# Substitutions in a minibinder against an inovirus Gp2 family protein

The target was an inovirus Gp2 family protein from the Vibrio orientalis group, or possibly one domain of it.

Target sequence: MKGVSTKQVWKFKGHFLKVCSGHLGWHPKIIKMFAQQVDLALQSLKSIVAIRFEVFVAEFTKDNAVISYLRRTIVRHLRRSFENLVIGYLWVREQGVGPKQHYHWVLFVDGKRVSKQRLKGMLKELFSRLPFYTLRLTKNGSFLVKNVGDKQFKKLIYRTSYLAKTRTKETCPEGVHDYGVSRLTSSIRER

Starting binder sequence: QEEEEEEDEIDELLDRILARMYRAFERILKRLKKEHGGDSPEVREFRRAMNEFFNAFFRFMARR

Backbone model:
């Protein structure tokens, strides 16, 4: 399958990282894009706080406009409290057994400005006002990462690699899921 | 800065509109199910209209 790996270890910037690989494999492009975003953030920041969660939507939609709107709402909510907060993310769409899609998320922020507990609280508060979406936080789904290749980075990549697993229910002709990744740029480093 | 605050106020209003519309649609759907049955033409038509509305709403909102 094009763009799919069955290897259980992935090399990134000289580090060997365990990944979630079933017999159907996983999509390195998705994970590479996310890892590059974390790396870029850590070039300017002392740390990031990352949180893994799921979002369920009240109505099926063919496109992903519903999650694009949520992303904007999340960013606005966070930046209202934390001016110019560095924010990155990956979301991946999944069609489960039910008639409606859901989204796997990893969201990260400047870890010196926002704690794990504060980030979780802000998400819960926001979602309490958005009944169209249902938030599900995962157990042990938050990470404080200080350096590419440290123990927390490796855990974050492993947990995030689950989002990029090949799935038979939503396999497109290219074998790539619908996903969205933040677009932090090198301008963060220049400031 | 004034423009940024106006955009935030509009987005907050739209969040409230989304929540109110969703709750209103759910109430109507519940009533139609009680009156006509869960698999009635009335329920199916309303579900279709509801789905079309939210699809259009989010497509518009995502482009803002």
């Amino acid at each position: 399958m094009k763009g799919v790996s069955t290897k259980q270890v992935w090399k990134f910037k000289g580090h060997f990282l365990k990944v979630c690989s079933g017999h159907l494999g996983w999509h390195p492009k998705i994970i590479k894009m996310f890892a590059q975003q974390v790396d870029l953030a850590l070039q300017s920041l002392k740390s990031i706080v990352a949180i893994r969660f799921e979002v369920f939507v009240a109505e099926f939609t063919k496109d992903n406009a519903v999650i694009s709107y949520l992303r904007r709402t999340i960013v606005r909510h966070l930046r209202r409290s934390f001016e110019n907060l560095v924010i990155g993310y990956l979301w991946v769409r999944e069609q489960g057994v039910g008639p409606k899609q859901h989204y796997h998320w990893v969201l990260f922020v400047d870890g010196k400005r926002v704690s794990k507990q504060r980030l979780k609280g802000m998400l819960k508060e926001l979602f309490s006002r958005l009944p169209f979406y249902t938030l599900r936080l995962t157990k042990n789904g938050s990470f404080l990462v200080k350096n590419v290749g440290d123990k927390q980075f490796k855990k974050l990549i492993y947990r995030t690699s689950y989002l990029a697993k090949t799935r038979t229910k939503e396999t497109c002709p290219e074998g790539v899921h619908d996903y969205g990744v933040s677009r932090l740029t090198s301008s963060i480093r220049e400031r | 800065q004034e423009e940024e605050e106006e955009e935030d106020e509009i987005d907050e209003l739209l969040d409230r509109i989304l929540a109110r519309m969703y709750r209103a649609f759910e109430r109507i759907l519940k009533r139609l199910k009680k009156e006509h049955g869960g698999d009635s033409p009335e329920v199916r038509e309303f579900r279709r209209a509801m789905n079309e509305f939210f699809n259009a709403f989010f497509r518009f909102m995502a482009r803002r």

All structures were computed, and every effect was inferred by comparing predicted interfaces rather than measured.

## 1. N55H

The first candidate carried N55H in the binder's second helix, where N55 hydrogen-bonded to the backbone of target F60 and rested against target T61. For this variant, predicted affinity declined, and the starting design remained the current lead.

H55 bonded to target D63 instead, and binder N51 lost its hydrogen bonds to target E59 and F60. The bulkier ring probably unsettled the way both asparagines met this target loop.

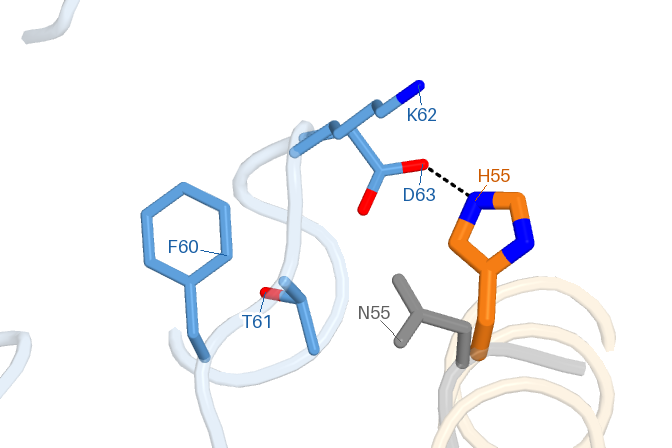
N55H, with the old side chain in gray, the new one in orange and target F60, T61, K62 and D63 in blue. Each close-up shows one of several predicted models, with close polar atoms joined by dashes; the text goes by what most predictions agree on, which may be fewer bonds.

## 2. D8F and F54L

D8F replaced a first-helix residue lying against target R76, and F54L a second-helix residue touching target F132. In predicted binding, the advantage went to the current lead.

Both new side chains kept those partners, but binder D15 parted from target L130 and binder L18 from F132. Looser packing there may have been responsible, although neither substitution was tested alone.

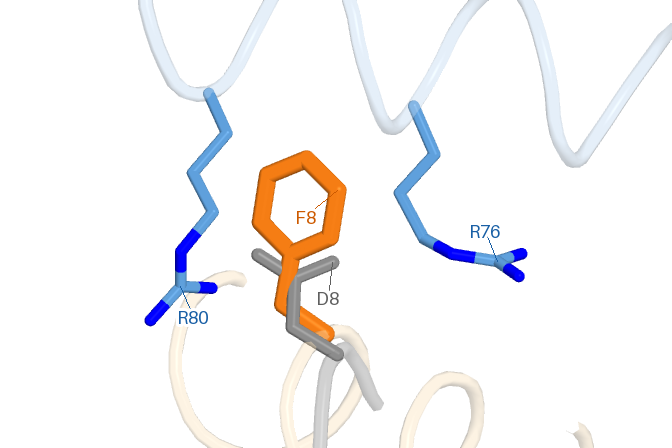
D8F beside target R76 and R80.

## 3. F58Y

F58Y added a hydroxyl to a second-helix ring nestled among target A65, V66, Y69, F132 and Y133. The candidate was predicted to bind on par with the current lead and was not adopted.

Y58 kept the same neighbours, suggesting that this largely hydrophobic patch tolerated the hydroxyl. Binder L18 and Y22 lost contact with target F132, and binder M50 with target E59, at no evident cost.

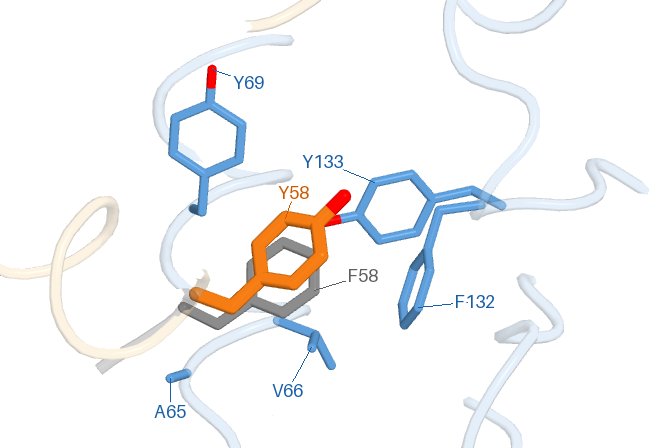
F58Y among target A65, V66, Y69, F132 and Y133.

## 4. E6L and A62V

E6L altered a first-helix residue with no stable target contact, while A62V enlarged one near the end of the second helix that touched target A65. Predicted affinity improved, and this candidate became the current lead.

L6 likewise found no lasting partner, whereas V62 reached target S68 and Y69 as well as A65. The branched valine plausibly covered more of the target helix, but the gain could be assigned only to the pair.

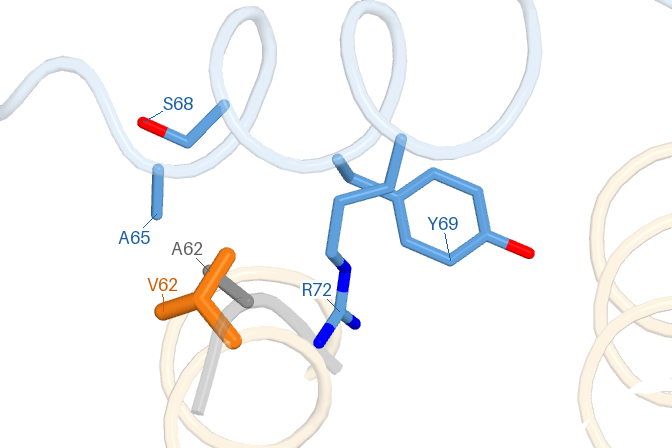
A62V beside target A65, S68, Y69 and R72.

## 5. R47I

R47I removed a second-helix arginine that only grazed target E59. The comparison of modelled binding favored the current lead by a wide margin.

I47 made no persistent contact, binder N51 lost its bond to E59, and binder L18 left target F132. Positive charge near the acidic E59 may have mattered more than the marginal contact implied.

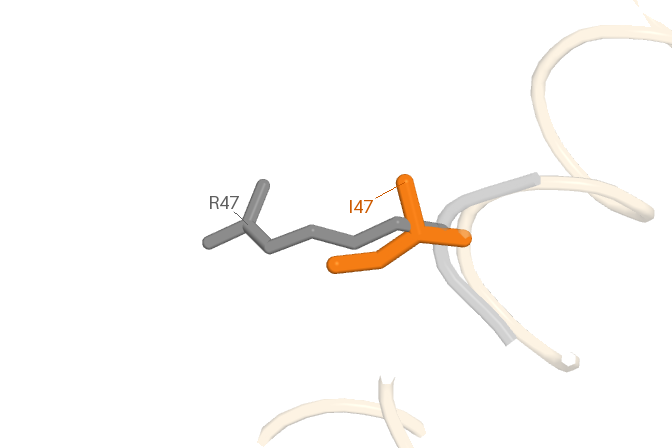
R47I, with no target residue near enough to be drawn.

## 6. F58W

F58W enlarged the binder ring seated among target A65, V66, Y69, F132 and Y133. The candidate was expected to bind far more loosely than the current lead.

W58 no longer touched Y133, and binder D15, L18 and N51 lost, respectively, their contacts with target L130 and F132 and their hydrogen bond to target E59. The indole was probably too large to fit without displacing its surroundings.

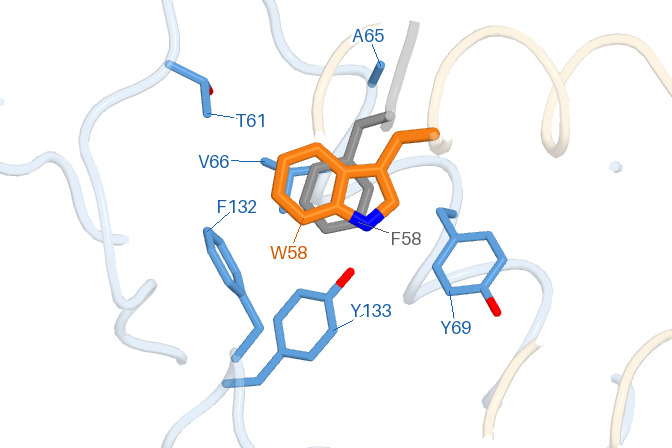
F58W among target T61, A65, V66, Y69, F132 and Y133.

## 7. D11K and R47F

D11K reversed a first-helix charge that formed a salt bridge with target R76, and R47F replaced the arginine at the edge of target E59. For this variant, computed affinity declined sharply.

K11 still touched R76, but without the salt bridge. F47 settled against target E59 and F60, while binder N51 lost its bonds to both. New packing apparently could not repay the lost polar interactions, though each substitution's share was unresolved.

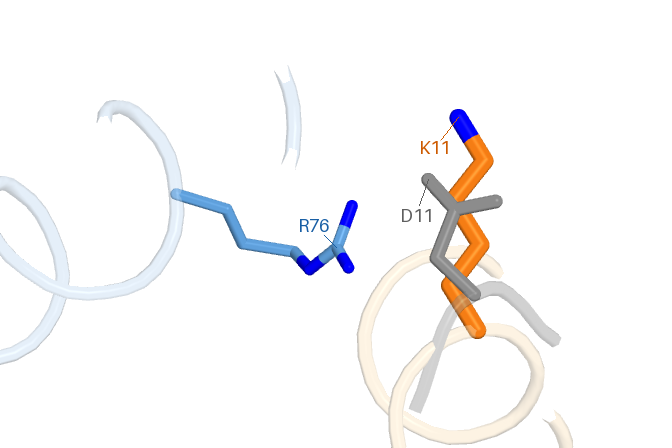
D11K beside target R76.

## 8. N55P

N55P replaced the binder asparagine that bonded to the target F60 backbone and touched target T61. The current lead held the advantage in predicted binding.

P55 kept only the T61 contact, and binder N51 again lost its bonds to target E59 and F60. Proline cannot donate a hydrogen bond and may also have strained the helix.

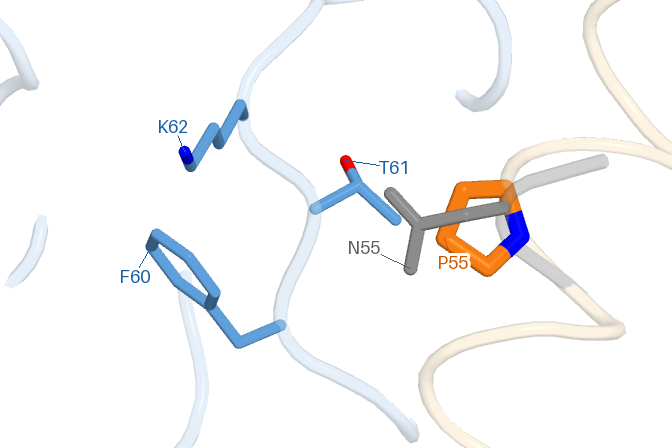
N55P beside target F60, T61 and K62.

## 9. F54M and N55R

F54M and N55R changed adjacent binder residues, the first touching target F132 and the second engaging target F60 and T61. Binding was predicted to be looser than in the current lead.

M54 touched both F60 and F132, and R55 stayed against T61, but the hydrogen bonds from binder positions 51 and 55 disappeared. This resembled the earlier replacements of N55, although a cost from F54M could not be excluded.

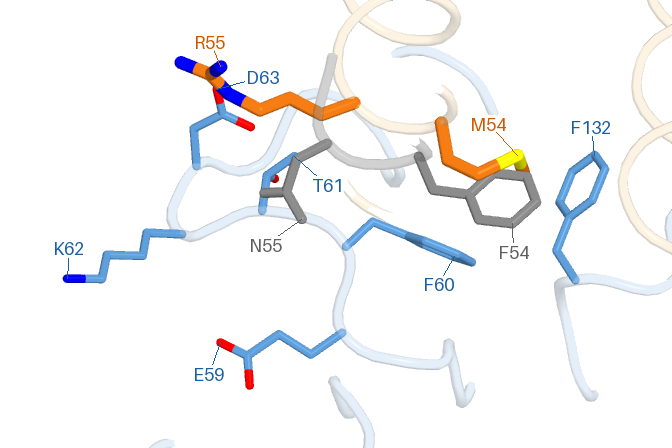
N55R and F54M with target E59, F60, T61, K62, D63 and F132.

## 10. L18R and N55Q

L18R put a charge on a first-helix position touching target F132, and N55Q lengthened the amide bonded to the target F60 backbone. Modelled affinity fell steeply for this variant.

R18 scarcely reached F132, and Q55 bonded to the backbone of target K62 and D63 instead of F60. The first helix also lost packing against target R76, R80 and L130. Either a charge beside a hydrophobic surface or the redirected amide could have contributed.

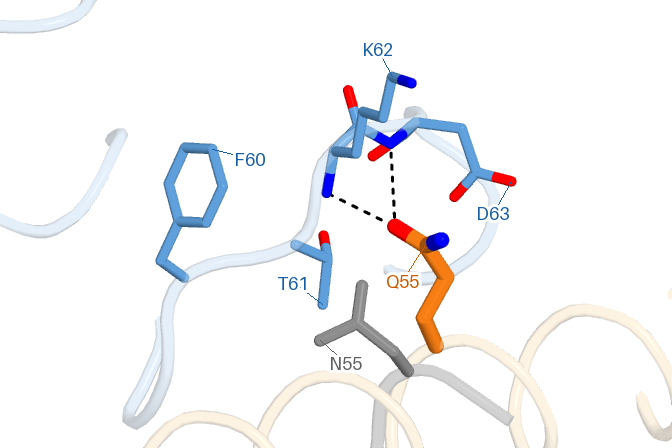
N55Q beside target F60, T61, K62 and D63.

## 11. M61A

M61A shortened a second-helix residue that leaned on target Y69 and bonded through its own backbone to target R72. Here the predicted binding advantage went to the candidate, which became the current lead.

A61 preserved both interactions, and binder L14 now reached Y69, while binder E12 lost its packing against target R80. Removing the long methionine may have let the helices settle more closely around Y69.

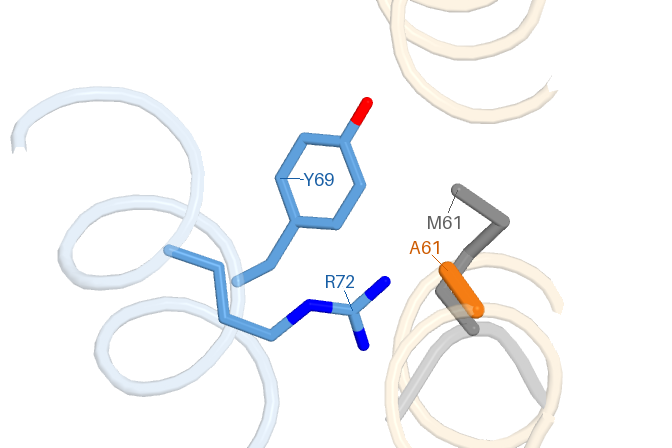
M61A beside target Y69 and R72.

## 12. E12D

E12D shortened a first-helix acid that formed a salt bridge with target R80. The candidate was predicted to bind more tightly than the current lead and replaced it.

D12 paired with both target R76 and R80. The shorter side chain seemed to hold its carboxylate where two arginines, one helical turn apart, could share it.

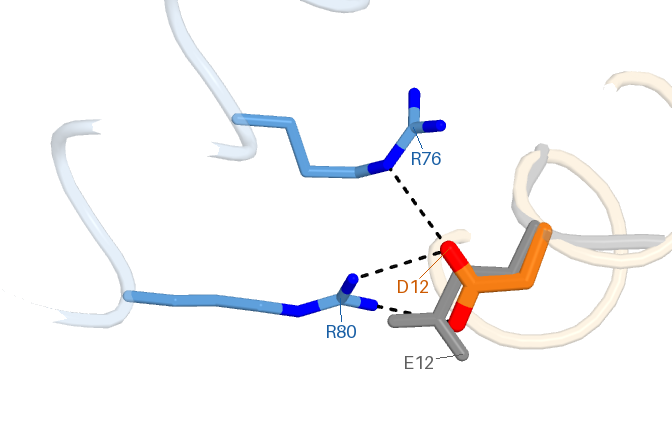
E12D beside target R76 and R80.

## 13. Y22D

Y22D removed a first-helix ring that lay across target A58, P131 and F132. For this variant, predicted affinity declined greatly.

The binder could not be placed reliably, so its new contacts were unknown. A small charged residue was presumably a poor match for that nonpolar surface.

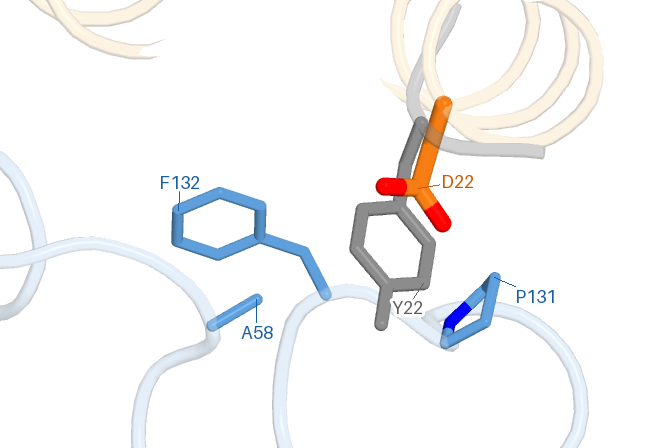
Y22D, with the variant laid onto the earlier design's pose, beside target A58, P131 and F132.

## 14. Q1M

Q1M changed the binder's N-terminal residue, which had no sustained contact with the target. Predicted binding was essentially tied, and the current lead was retained.

M1 formed no stable contact either, consistent with a position outside the interface.

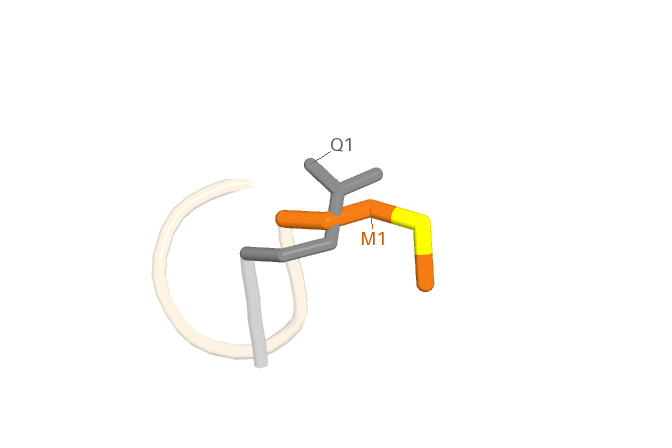
Q1M, with no target residue close enough to be shown.

## 15. F58S

F58S placed a small polar side chain where the binder ring met target A65, V66, Y69, F132 and Y133. Binding was expected to be much looser than in the current lead.

S58 touched only A65 and V66. Binder L14 and F57 also left Y69, and binder N51 lost its bond to target E59. Serine probably left the aromatic patch unfilled.

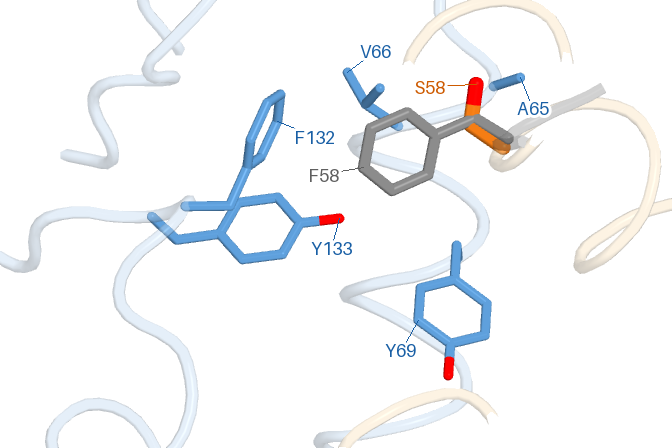
F58S among target A65, V66, Y69, F132 and Y133.

## 16. R47Y and F54V

R47Y replaced an arginine that by now formed a salt bridge with target E59, close to the like-charged target K100. F54V shrank a residue touching target E59 and F132. Computed affinity dropped sharply for the pair.

Y47 touched and hydrogen-bonded to E59, and V54 kept both partners. However, binder N51 and N55 lost their bonds to target E59 and F60, respectively, and binder F57 left target Y69. The missing charge, the missing phenyl ring or both may have been responsible.

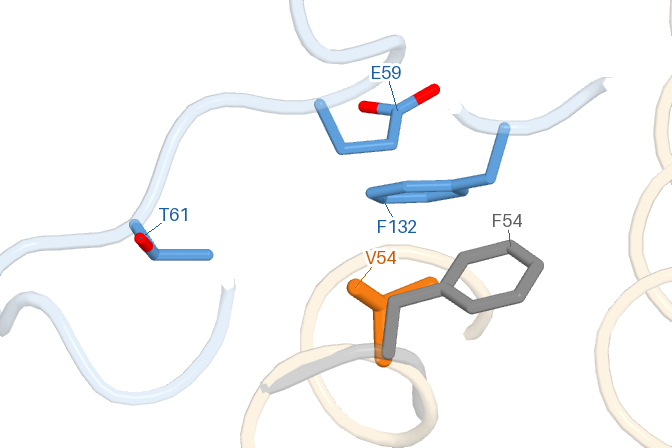
F54V beside target E59, T61 and F132.

## 17. D11E

D11E lengthened the binder acid that formed salt bridges with target R72 and R76 and rested against the latter. Neither design had a clear advantage in modelled binding, so the current lead stood.

E11 kept these interactions, and binder L18 gained contact with target Y69. The flexible arginines apparently accommodated either acid.

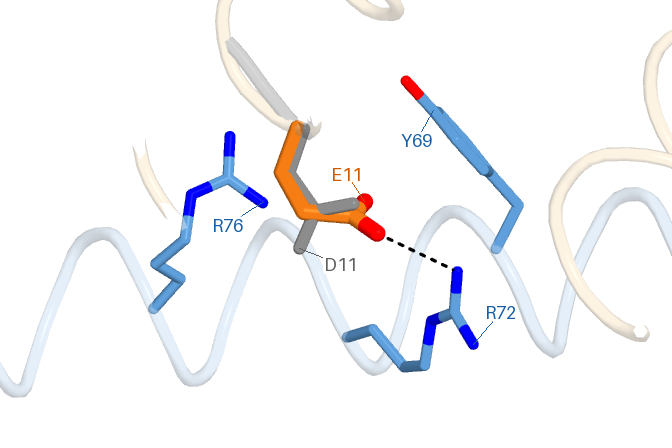
D11E beside target Y69, R72 and R76.

## 18. F58K

F58K introduced a positive charge at the binder position surrounded by target A65, V66, Y69, F132 and Y133. The candidate was predicted to bind far more weakly than the current lead.

No trustworthy arrangement of the complex emerged. Lysine would have removed the ring's packing and brought a charge into a hydrophobic site, which probably explained the result.

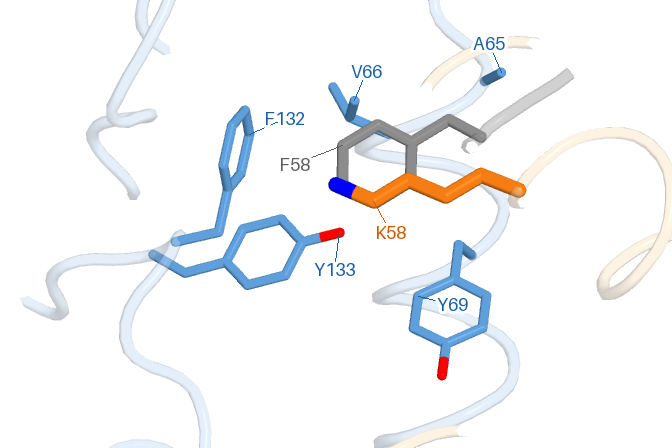
F58K with target A65, V66, Y69, F132 and Y133.

## The final design and what the predictions favored

The best design was candidate 12, which carried E6L, E12D, M61A and A62V. Its interface was modelled with confidence, and its predicted binding was far better than that of the starting design.

Final binder sequence: QEEEELEDEIDDLLDRILARMYRAFERILKRLKKEHGGDSPEVREFRRAMNEFFNAFFRFAVRR

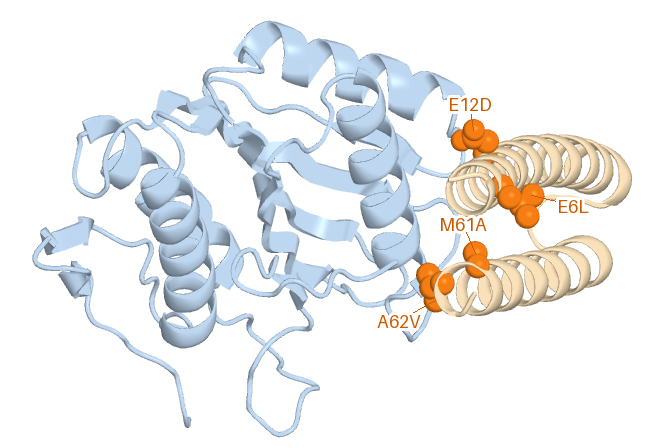
The whole final complex, with the target in pale blue, the binder in pale orange and the side chains that differ from the start as orange spheres.

The predictions favored a hydrophobic centre with polar flanks. At the centre, binder position 58 needed a ring the size of phenylalanine or tyrosine, and Y22 covered target A58, P131 and F132. Binder L18 and F54 also met F132 and seemed worth keeping, although they were changed only alongside other residues. Beside target Y69, the best design used compact nonpolar residues, A61 and V62.

On one flank, target R72, R76 and R80 favored binder acids, with either aspartate or glutamate at position 11 and preferably aspartate at 12, next to the untested D15. On the other, the target loop around E59 and F60 was best met by binder R47, N51 and N55, and every candidate that replaced R47 or N55 was predicted to bind less well. The predictions therefore argued against disturbing that polar network, placing charges on the hydrophobic patch, or making position 58 much larger or smaller.